The target was RsbS, the antagonist of the kinase RsbT in bacterial stress signalling. The site in question was a largely helical surface with a few loop residues, and the binder was a nanobody.

Target sequence: MDRIPILRMGAILLVTIQVEMHDQTALQLQDDLASRIVDTGASGVLIDISALTMVDSFIGRMLIGISGISRLLDAQTVVVGIQPAVAITLVELGLSLDGVRTALNVERGMQILQAADKGRPIGR

Starting nanobody: QLQLVESGGGLVQAGGSMRLSCAASRNIDYDIVGWHRQAPGKQRELVAKILNSVTKYADSVKGRFTISRDNTKNTVYLQMNSLKVEDTAVYYCAADPYLGKKKYWGQGTQVTVSS

Co-folded model of the target and the binder:
Amino acid sequence: MDRIPILRMGAILLVTIQVEMHDQTALQLQDDLASRIVDTGASGVLIDISALTMVDSFIGRMLIGISGISRLLDAQTVVVGIQPAVAITLVELGLSLDGVRTALNVERGMQILQAADKGRPIGR
Amino acid sequence: QLQLVESGGGLVQAGGSMRLSCAASRNIDYDIVGWHRQAPGKQRELVAKILNSVTKYADSVKGRFTISRDNTKNTVYLQMNSLKVEDTAVYYCAADPYLGKKKYWGQGTQVTVSS
Repeated sequence: MDRIPILRMGAILLVTIQVEMHDQTALQLQDDLASRIVDTGASGVLIDISALTMVDSFIGRMLIGISGISRLLDAQTVVVGIQPAVAITLVELGLSLDGVRTALNVERGMQILQAADKGRPIGR
Repeated sequence: QLQLVESGGGLVQAGGSMRLSCAASRNIDYDIVGWHRQAPGKQRELVAKILNSVTKYADSVKGRFTISRDNTKNTVYLQMNSLKVEDTAVYYCAADPYLGKKKYWGQGTQVTVSS
């Protein structure tokens, strides 16, 4: 019922992460995102965390999980809006985002995902 | 830090069925876990992989093989039906934990399909 919205912008899905996400909401988001990638043929997922001034290990694991689902379905994930304090906290918590692309903001993230999508027709 | 133990392999007649199990030494809820196989003289190839309820299969096994998981046992299964001689291979369980930097592999289990 109360689900995190997934917005579609062409071949890319946009998700905004809020500071008050619960465990079950996060797992539902992962399932919803997988369904939307399959249904729309999306090639990219853009995750905006610019609203987060603090993070914990749960949010870090969720970001890795979403990237894993996207990669399993042959889609790429970019995380944008990572504030410097948030980046430091993720490292201090021992959470590596090595398999996850990052960008400064939505505009940059879209450029990365659109460049990766060249040569792949939508709906393949 | 992650150990994967396969079981269930062996000899089976063509057209038969077999179920492989992969037991993990820790919780794998957030890992991509799957099965690869390597036939003699060939490169290792993906068979199937799963994360949560999301699955993906190699074209050569779609409709015949089913990957599933039991999170309470940290175990992933591969149900193989309508087996063919060309399915003969060593089957490896693999886990790709995004929290870590490397993929973990089991030791493999031999599946031999005789005609």

On the target, the helices contributed Q30, D31, A34, R61, I64, G65, G68, I69, R71, L72 and L73, and the loops D74, S96 and G99. Numbering runs sequentially along each chain and follows no antibody scheme. Every structure and binding outcome here was predicted, and none was measured. Each variant was made from the incumbent, the best design up to that point. The first incumbent was the starting nanobody, which the model could not place on RsbS with confidence.

## Variant 1: L51→W

The CDR2 mutation L51→W was predicted to weaken binding. Neither the leucine nor the larger tryptophan gave a reliable placement on the target, so there were no trustworthy contacts to explain the loss.

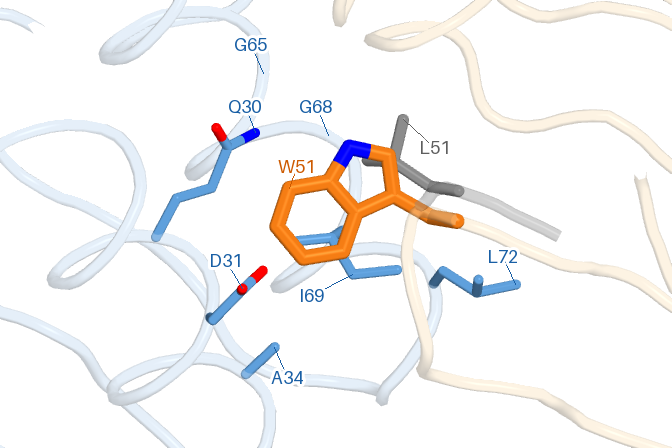
L51→W, with the old side chain in gray, the new one in orange and target residues, including G65, G68, I69 and L72, in blue. Only one of the repeated predictions is pictured each time, with dashes for its possible hydrogen bonds; some don't hold up in repeat predictions, and the text doesn't count them.

## Variant 2: K56→R/Y98→F

With K56→R/Y98→F, predicted affinity fell. Both mutations were conservative, keeping a positive charge in CDR2 and an aromatic ring in CDR3. The docking remained uncertain, and neither could be singled out as the cause.

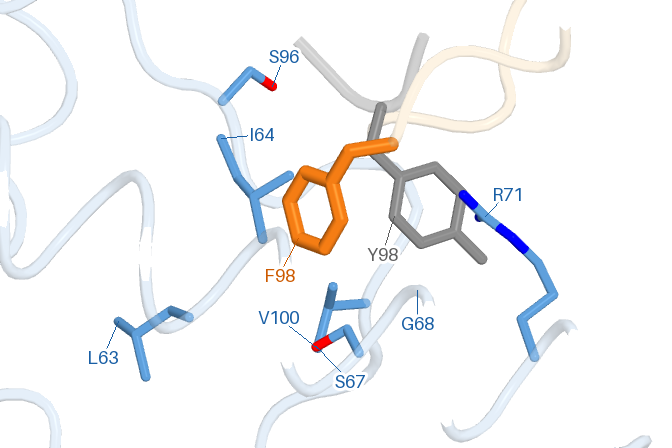
Y98→F, with target residues including I64, S67, R71 and V100.

## Variant 3: L51→I/Y98→R

Computed binding went down for L51→I/Y98→R. One mutation moved a branch point nearer the CDR2 backbone, and the other exchanged a CDR3 ring for a positive charge. Without a dependable model of the complex, the result had no structural explanation.

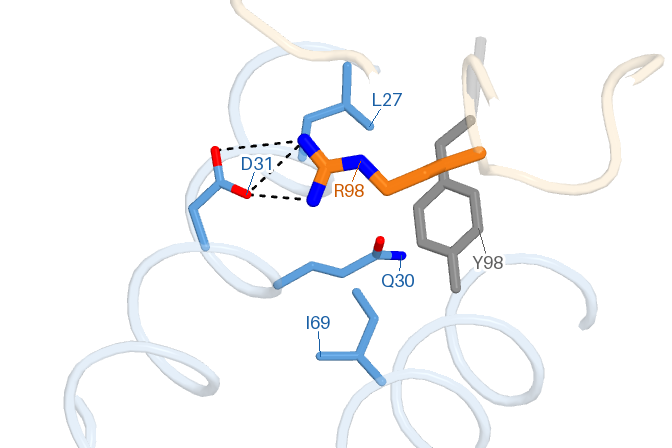
Y98→R with target L27, Q30, D31 and I69, the old binder laid onto the new pose.

## Variant 4: D96→N

D96→N made the modelled interaction weaker. It removed a negative charge from CDR3 while keeping nearly the same shape, but with the binder still unsettled on the target, no partner could be assigned to either side chain.

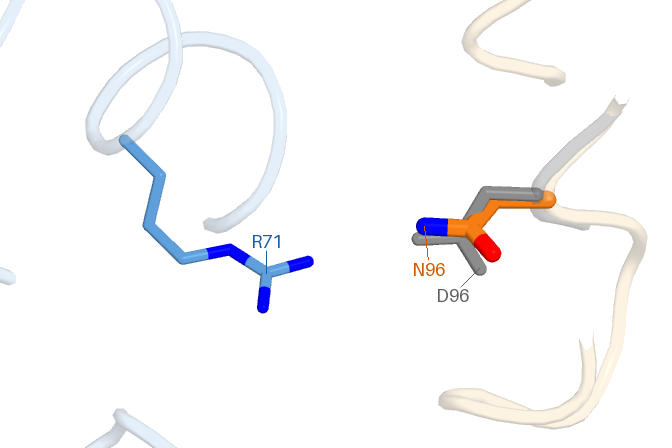
D96→N and target R71, with the old binder superposed on the new pose.

## Variant 5: K49→H

A nanobody carrying K49→H was less likely to bind, by the model. A long, charged CDR2 side chain became a shorter, mostly neutral ring, and again the placement was too uncertain to interpret. The starting sequence remained the incumbent.

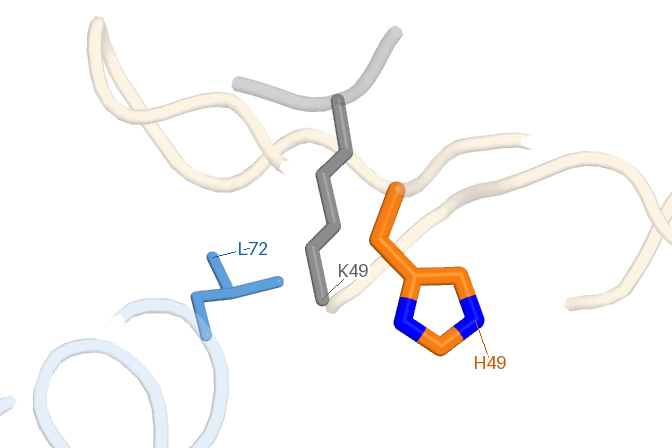
K49→H, shown with target L72.

## Variant 6: D29→E/L99→V

D29→E/L99→V was predicted to strengthen binding, and this variant became the incumbent. The nanobody now took up a pose that could be interpreted, yet E29 in CDR1 had no consistent partner, and V99 in CDR3 only grazed target D98. Those contacts did not explain the gain. An indirect effect on the loops was possible, but neither mutation could be credited alone.

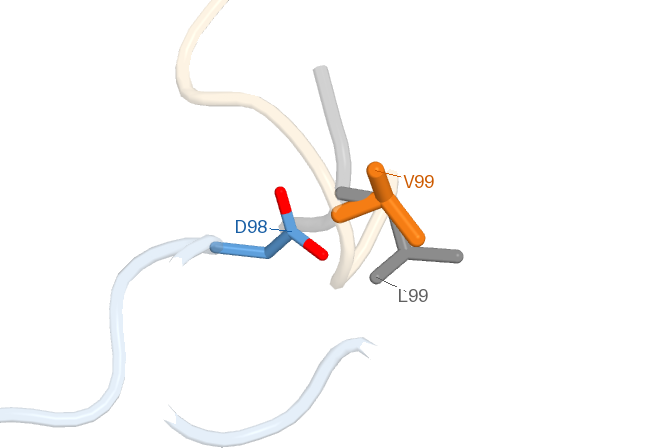
L99→V and target D98, with the old binder laid onto the new pose.

## Variant 7: I50→Y/V99→H

Predicted affinity fell with I50→Y/V99→H, and the pair was dropped. In CDR2, Y50 brushed target L72 just as isoleucine had. H99 gave up the valine's marginal contact with target D98 and lay against I64 and G68.

Elsewhere, binder I32 lost its packing on target L72 and picked up G68, binder N52 met target I69, and binder Y98 left target S67 and V100. This rearrangement may have cost more than the histidine's new contacts supplied.

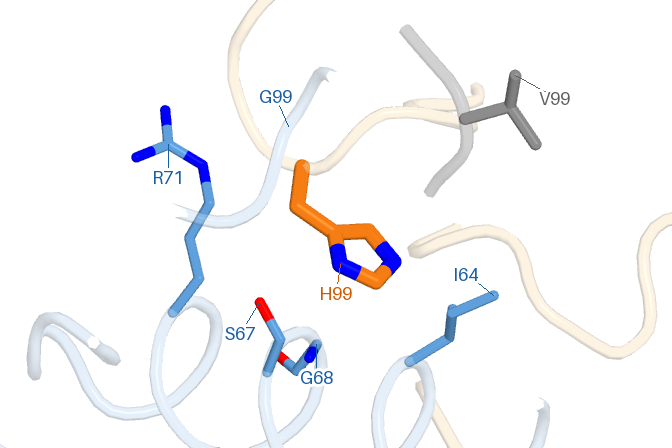
V99→H with target I64, S67, G68, R71 and G99, the old binder superposed on the new pose.

## Variant 8: L51→F/V99→L

L51→F/V99→L left computed binding about the same, so the incumbent stood. L51 had rested on target G68 and I69, and phenylalanine extended that footprint to G65. The restored L99 lay against target G99, while binder Y98 lost target S67 and V100. Glycines leave a helix face open, which probably made room for the ring. The result also suggested that valine was not essential at position 99, although F51 could have compensated for its loss.

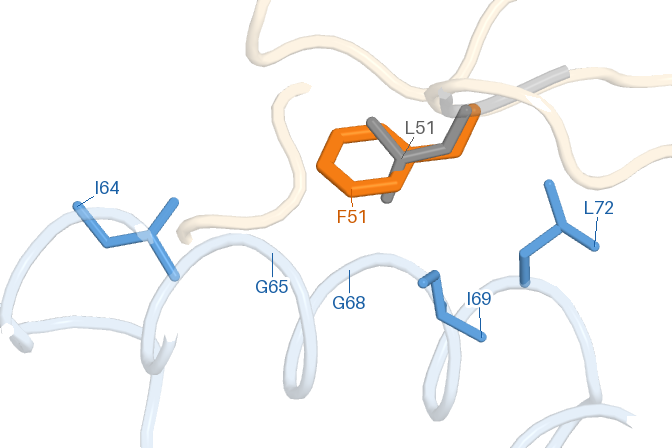
L51→F, with target I64, G65, G68, I69 and L72.

## Variant 9: K101→D

The CDR3 charge reversal K101→D made no clear difference to predicted affinity and was not kept. The lysine had only skimmed target G99, and the aspartate found no stable partner. Binder D96 lost its salt bridge to target R71, and binder Y98 came away from target S67 and V100, so those interactions appeared to be dispensable here.

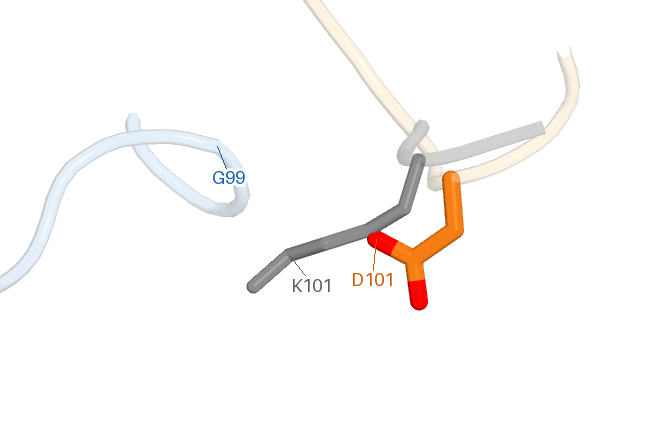
K101→D, shown with target G99.

## Variant 10: I32→W

With I32→W in CDR1, the modelled interaction became far weaker. Isoleucine had sat against target R71 and L72, whereas the tryptophan variant could no longer be docked with confidence. The likeliest reading was that this position fitted closely against the helix and had no room for an indole. I32 stayed.

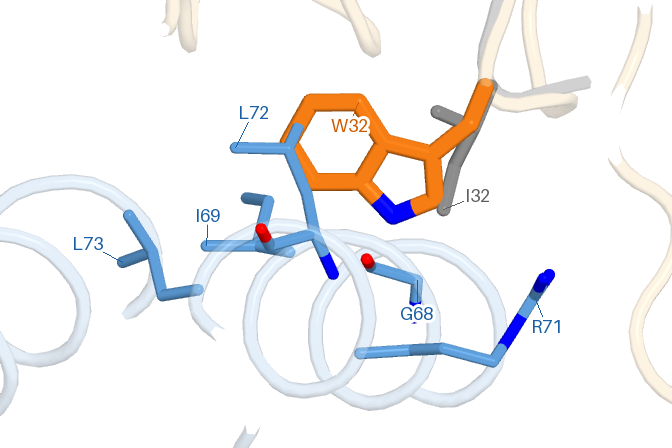
I32→W with target G68, I69, R71, L72 and L73, the variant laid onto the earlier design's pose.

## Variant 11: Y30→L

Y30→L raised predicted affinity and was carried forward. The CDR1 tyrosine had both hydrogen-bonded to and leaned on target R61. Leucine lost the hydrogen bond but kept the packing and reached target I64 as well. An aliphatic side chain plausibly suited the surface formed by that isoleucine and the arginine's methylene groups. Binder Y98 again let go of target S67 and V100, which did not prevent the gain.

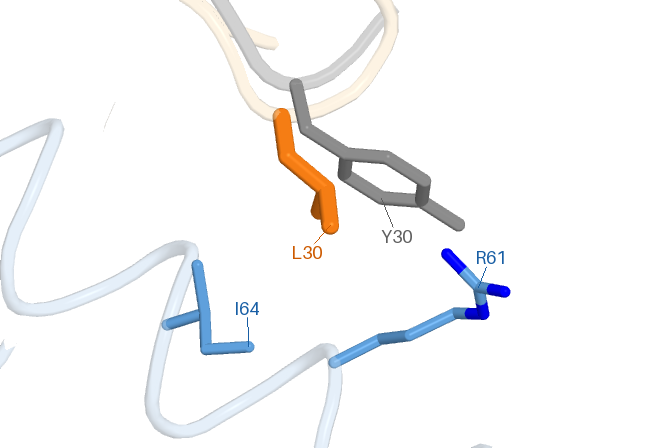
Y30→L, with target R61 and I64.

## Variant 12: N52→L

Computed binding went up with N52→L, giving a new incumbent. The CDR2 asparagine had made a hydrogen bond to target Q30, while leucine settled onto target G65 and I69, next to the patch covered by binder L51. Burying this nonpolar surface was probably worth more than a hydrogen bond that water could readily replace.

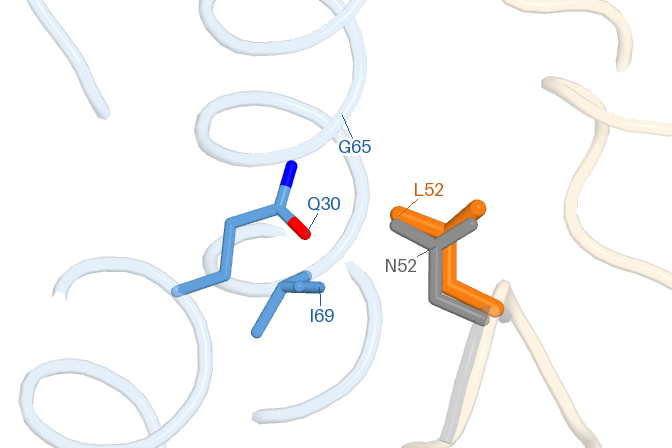
N52→L, with target Q30, G65 and I69.

## Variant 13: D31→L/S53→T

The binder mutations D31→L/S53→T were predicted to weaken binding and were discarded. Position 31 in CDR1 made no persistent contact as either aspartate or leucine. In CDR2, S53 had hydrogen-bonded to the target's own D31, which threonine scarcely touched. Losing that bond may have contributed, but so may an indirect effect of removing the CDR1 charge.

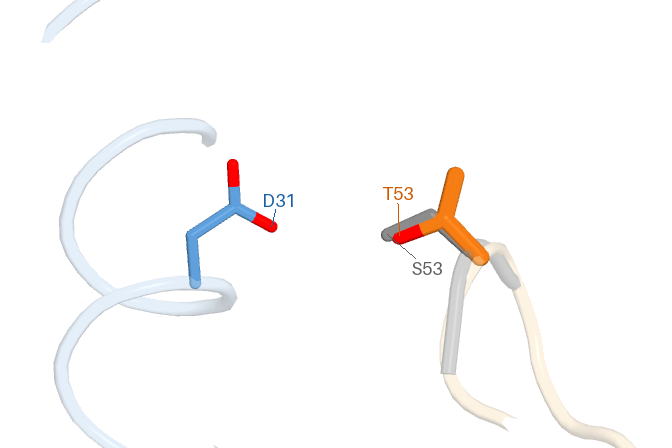
S53→T, shown with target D31.

## Variant 14: L51→V

After L51→V, the modelled interaction was essentially unchanged, and leucine was retained. Valine still covered target G68 and I69 and added L72. Binder D96 formed a salt bridge with target R71, a link the incumbent by now lacked, while binder K49 lost its hydrogen bond to the backbone of target L72. These changes may have offset one another.

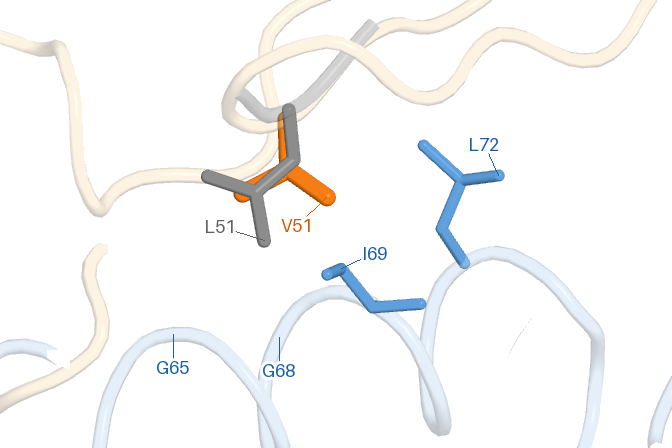
L51→V, with target G65, G68, I69 and L72.

## Variant 15: S53→T/D96→E

Predicted affinity held roughly level for S53→T/D96→E, and neither mutation was kept. T53 again lost the hydrogen bond to target D31. The longer E96 made a salt bridge with target R71, which D96 had only brushed, and binder K49 lost its bond to the target L72 backbone. Either the bridge balanced those losses, or threonine cost little and D31→L had been the larger problem in variant 13.

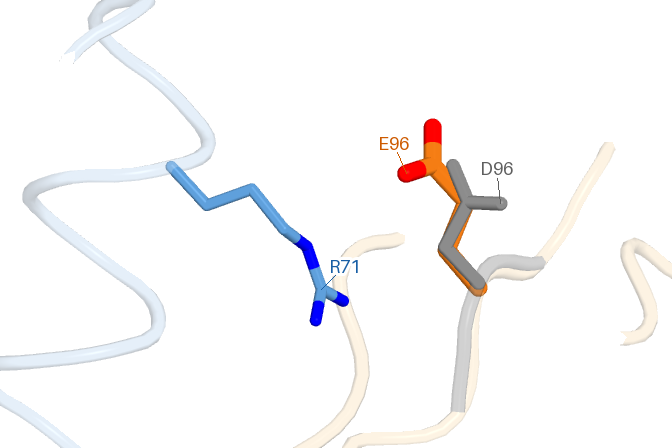
D96→E, shown with target R71.

## Variant 16: K49→V/V54→W

K49→V/V54→W sent computed binding sharply down and was rejected. V49 still touched target L72 but could not donate the lysine's hydrogen bond to its backbone. V54 had nestled among target A34, I69 and L73, whereas W54 lay on Q30, I69 and L72 and hydrogen-bonded to target D31.

The pose shifted as well: binder I32 traded target R71 for G68, binder L51 traded I69 for G65, and binder L52 traded G65 for R61. A tryptophan too large for the valine's niche could explain this, though its effect was not separated from that of K49→V.

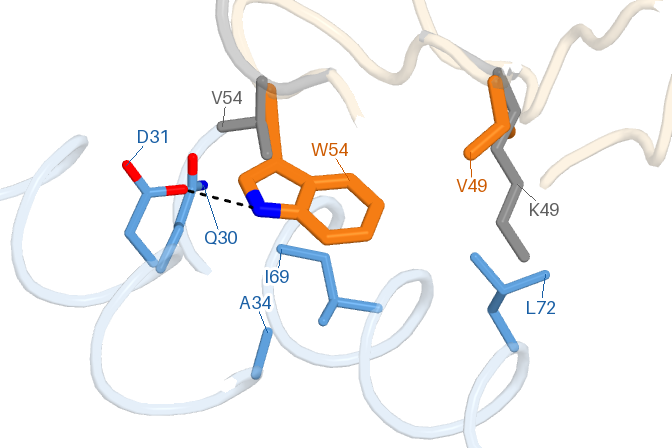
K49→V/V54→W with target Q30, D31, A34, I69 and L72, the old binder laid onto the new pose.

## Variant 17: L52→Q

By the model, L52→Q made the nanobody less likely to bind, so L52 stayed. Glutamine recovered the hydrogen bond to target Q30 but gave up the packing on G65 and I69, and binder K49 lost its bond to the target L72 backbone. Both amides tried here had now fared worse than leucine, supporting the inference that this position favored nonpolar contact.

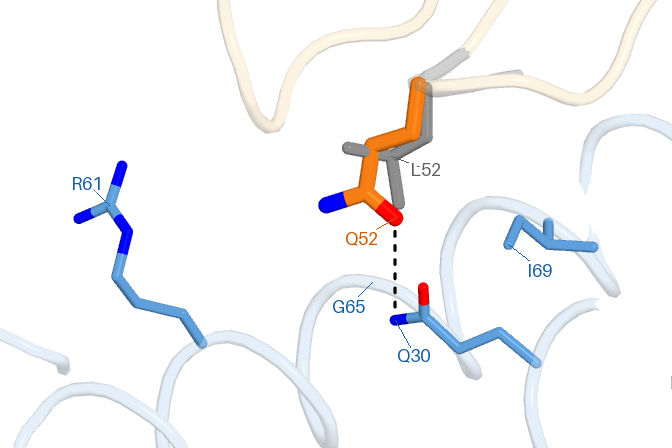
L52→Q, with target Q30, R61, G65 and I69.

## Variant 18: I32→V

I32→V lowered predicted affinity and was not adopted. Valine, smaller by one carbon, kept target L72 but touched G68 in place of R71. Taken with the tryptophan result, this suggested a narrow size preference, with isoleucine long enough to reach the arginine yet small enough to fit.

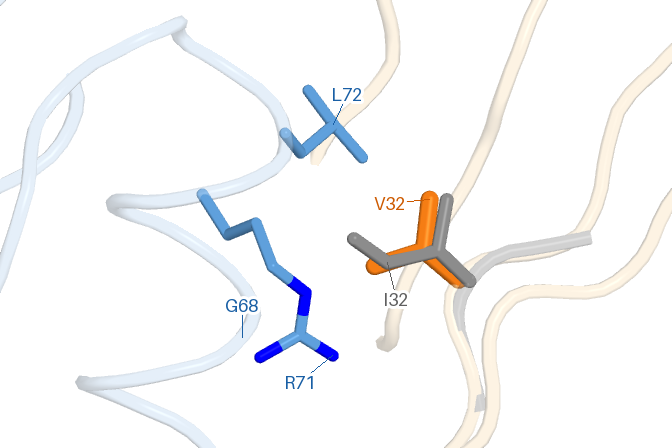
I32→V, with target G68, R71 and L72.

## The resulting design

The best design overall was variant 12, which carried D29→E/Y30→L/N52→L/L99→V. Its predicted binding was far stronger than that of the starting nanobody, although the interface was modelled with only moderate confidence.

Final nanobody: QLQLVESGGGLVQAGGSMRLSCAASRNIELDIVGWHRQAPGKQRELVAKILLSVTKYADSVKGRFTISRDNTKNTVYLQMNSLKVEDTAVYYCAADPYVGKKKYWGQGTQVTVSS

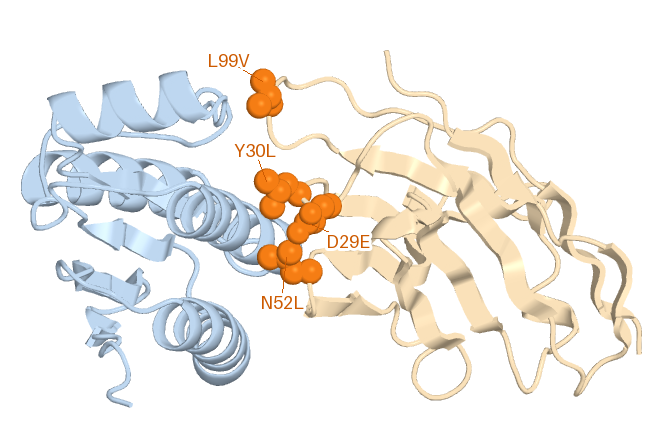
The whole final complex, with the target in pale blue, the binder in pale orange and side chains that differ from the start as orange spheres.

## What RsbS wants from a binder

The predictions favored medium-sized aliphatic side chains from CDR1 and CDR2, laid along the target's helical surface from R61 to L73. Binder L30 covered target R61 and I64, binder I32 met R71 and L72, and binder L52 lay over G65 and I69. Single mutations supported each of these choices. Binder L51, on target G68 and I69, was more tolerant, accepting valine or, alongside V99→L, phenylalanine. The nonpolar face was completed by binder V54 against target A34, I69 and L73, and by Y98 of CDR3 against target I64.

Polar side chains complemented this packing. In the final model, binder E29 formed a salt bridge with target R61, despite having no steady partner when introduced, and binder K56 paired with target D74. Binder S53 hydrogen-bonded to target D31, and binder K49 to the backbone of target L72. The individual value of these links was less certain, since none of these residues was mutated alone in a confidently docked design.

The predictions argued against tryptophan or valine at binder position 32, against an amide at 52, and against combining a bulky 54 with loss of the lysine at 49. Variants that gained a salt bridge to target R71 showed no net benefit. At binder positions 30 and 52, the model preferred a well-fitting leucine even at the price of a hydrogen bond.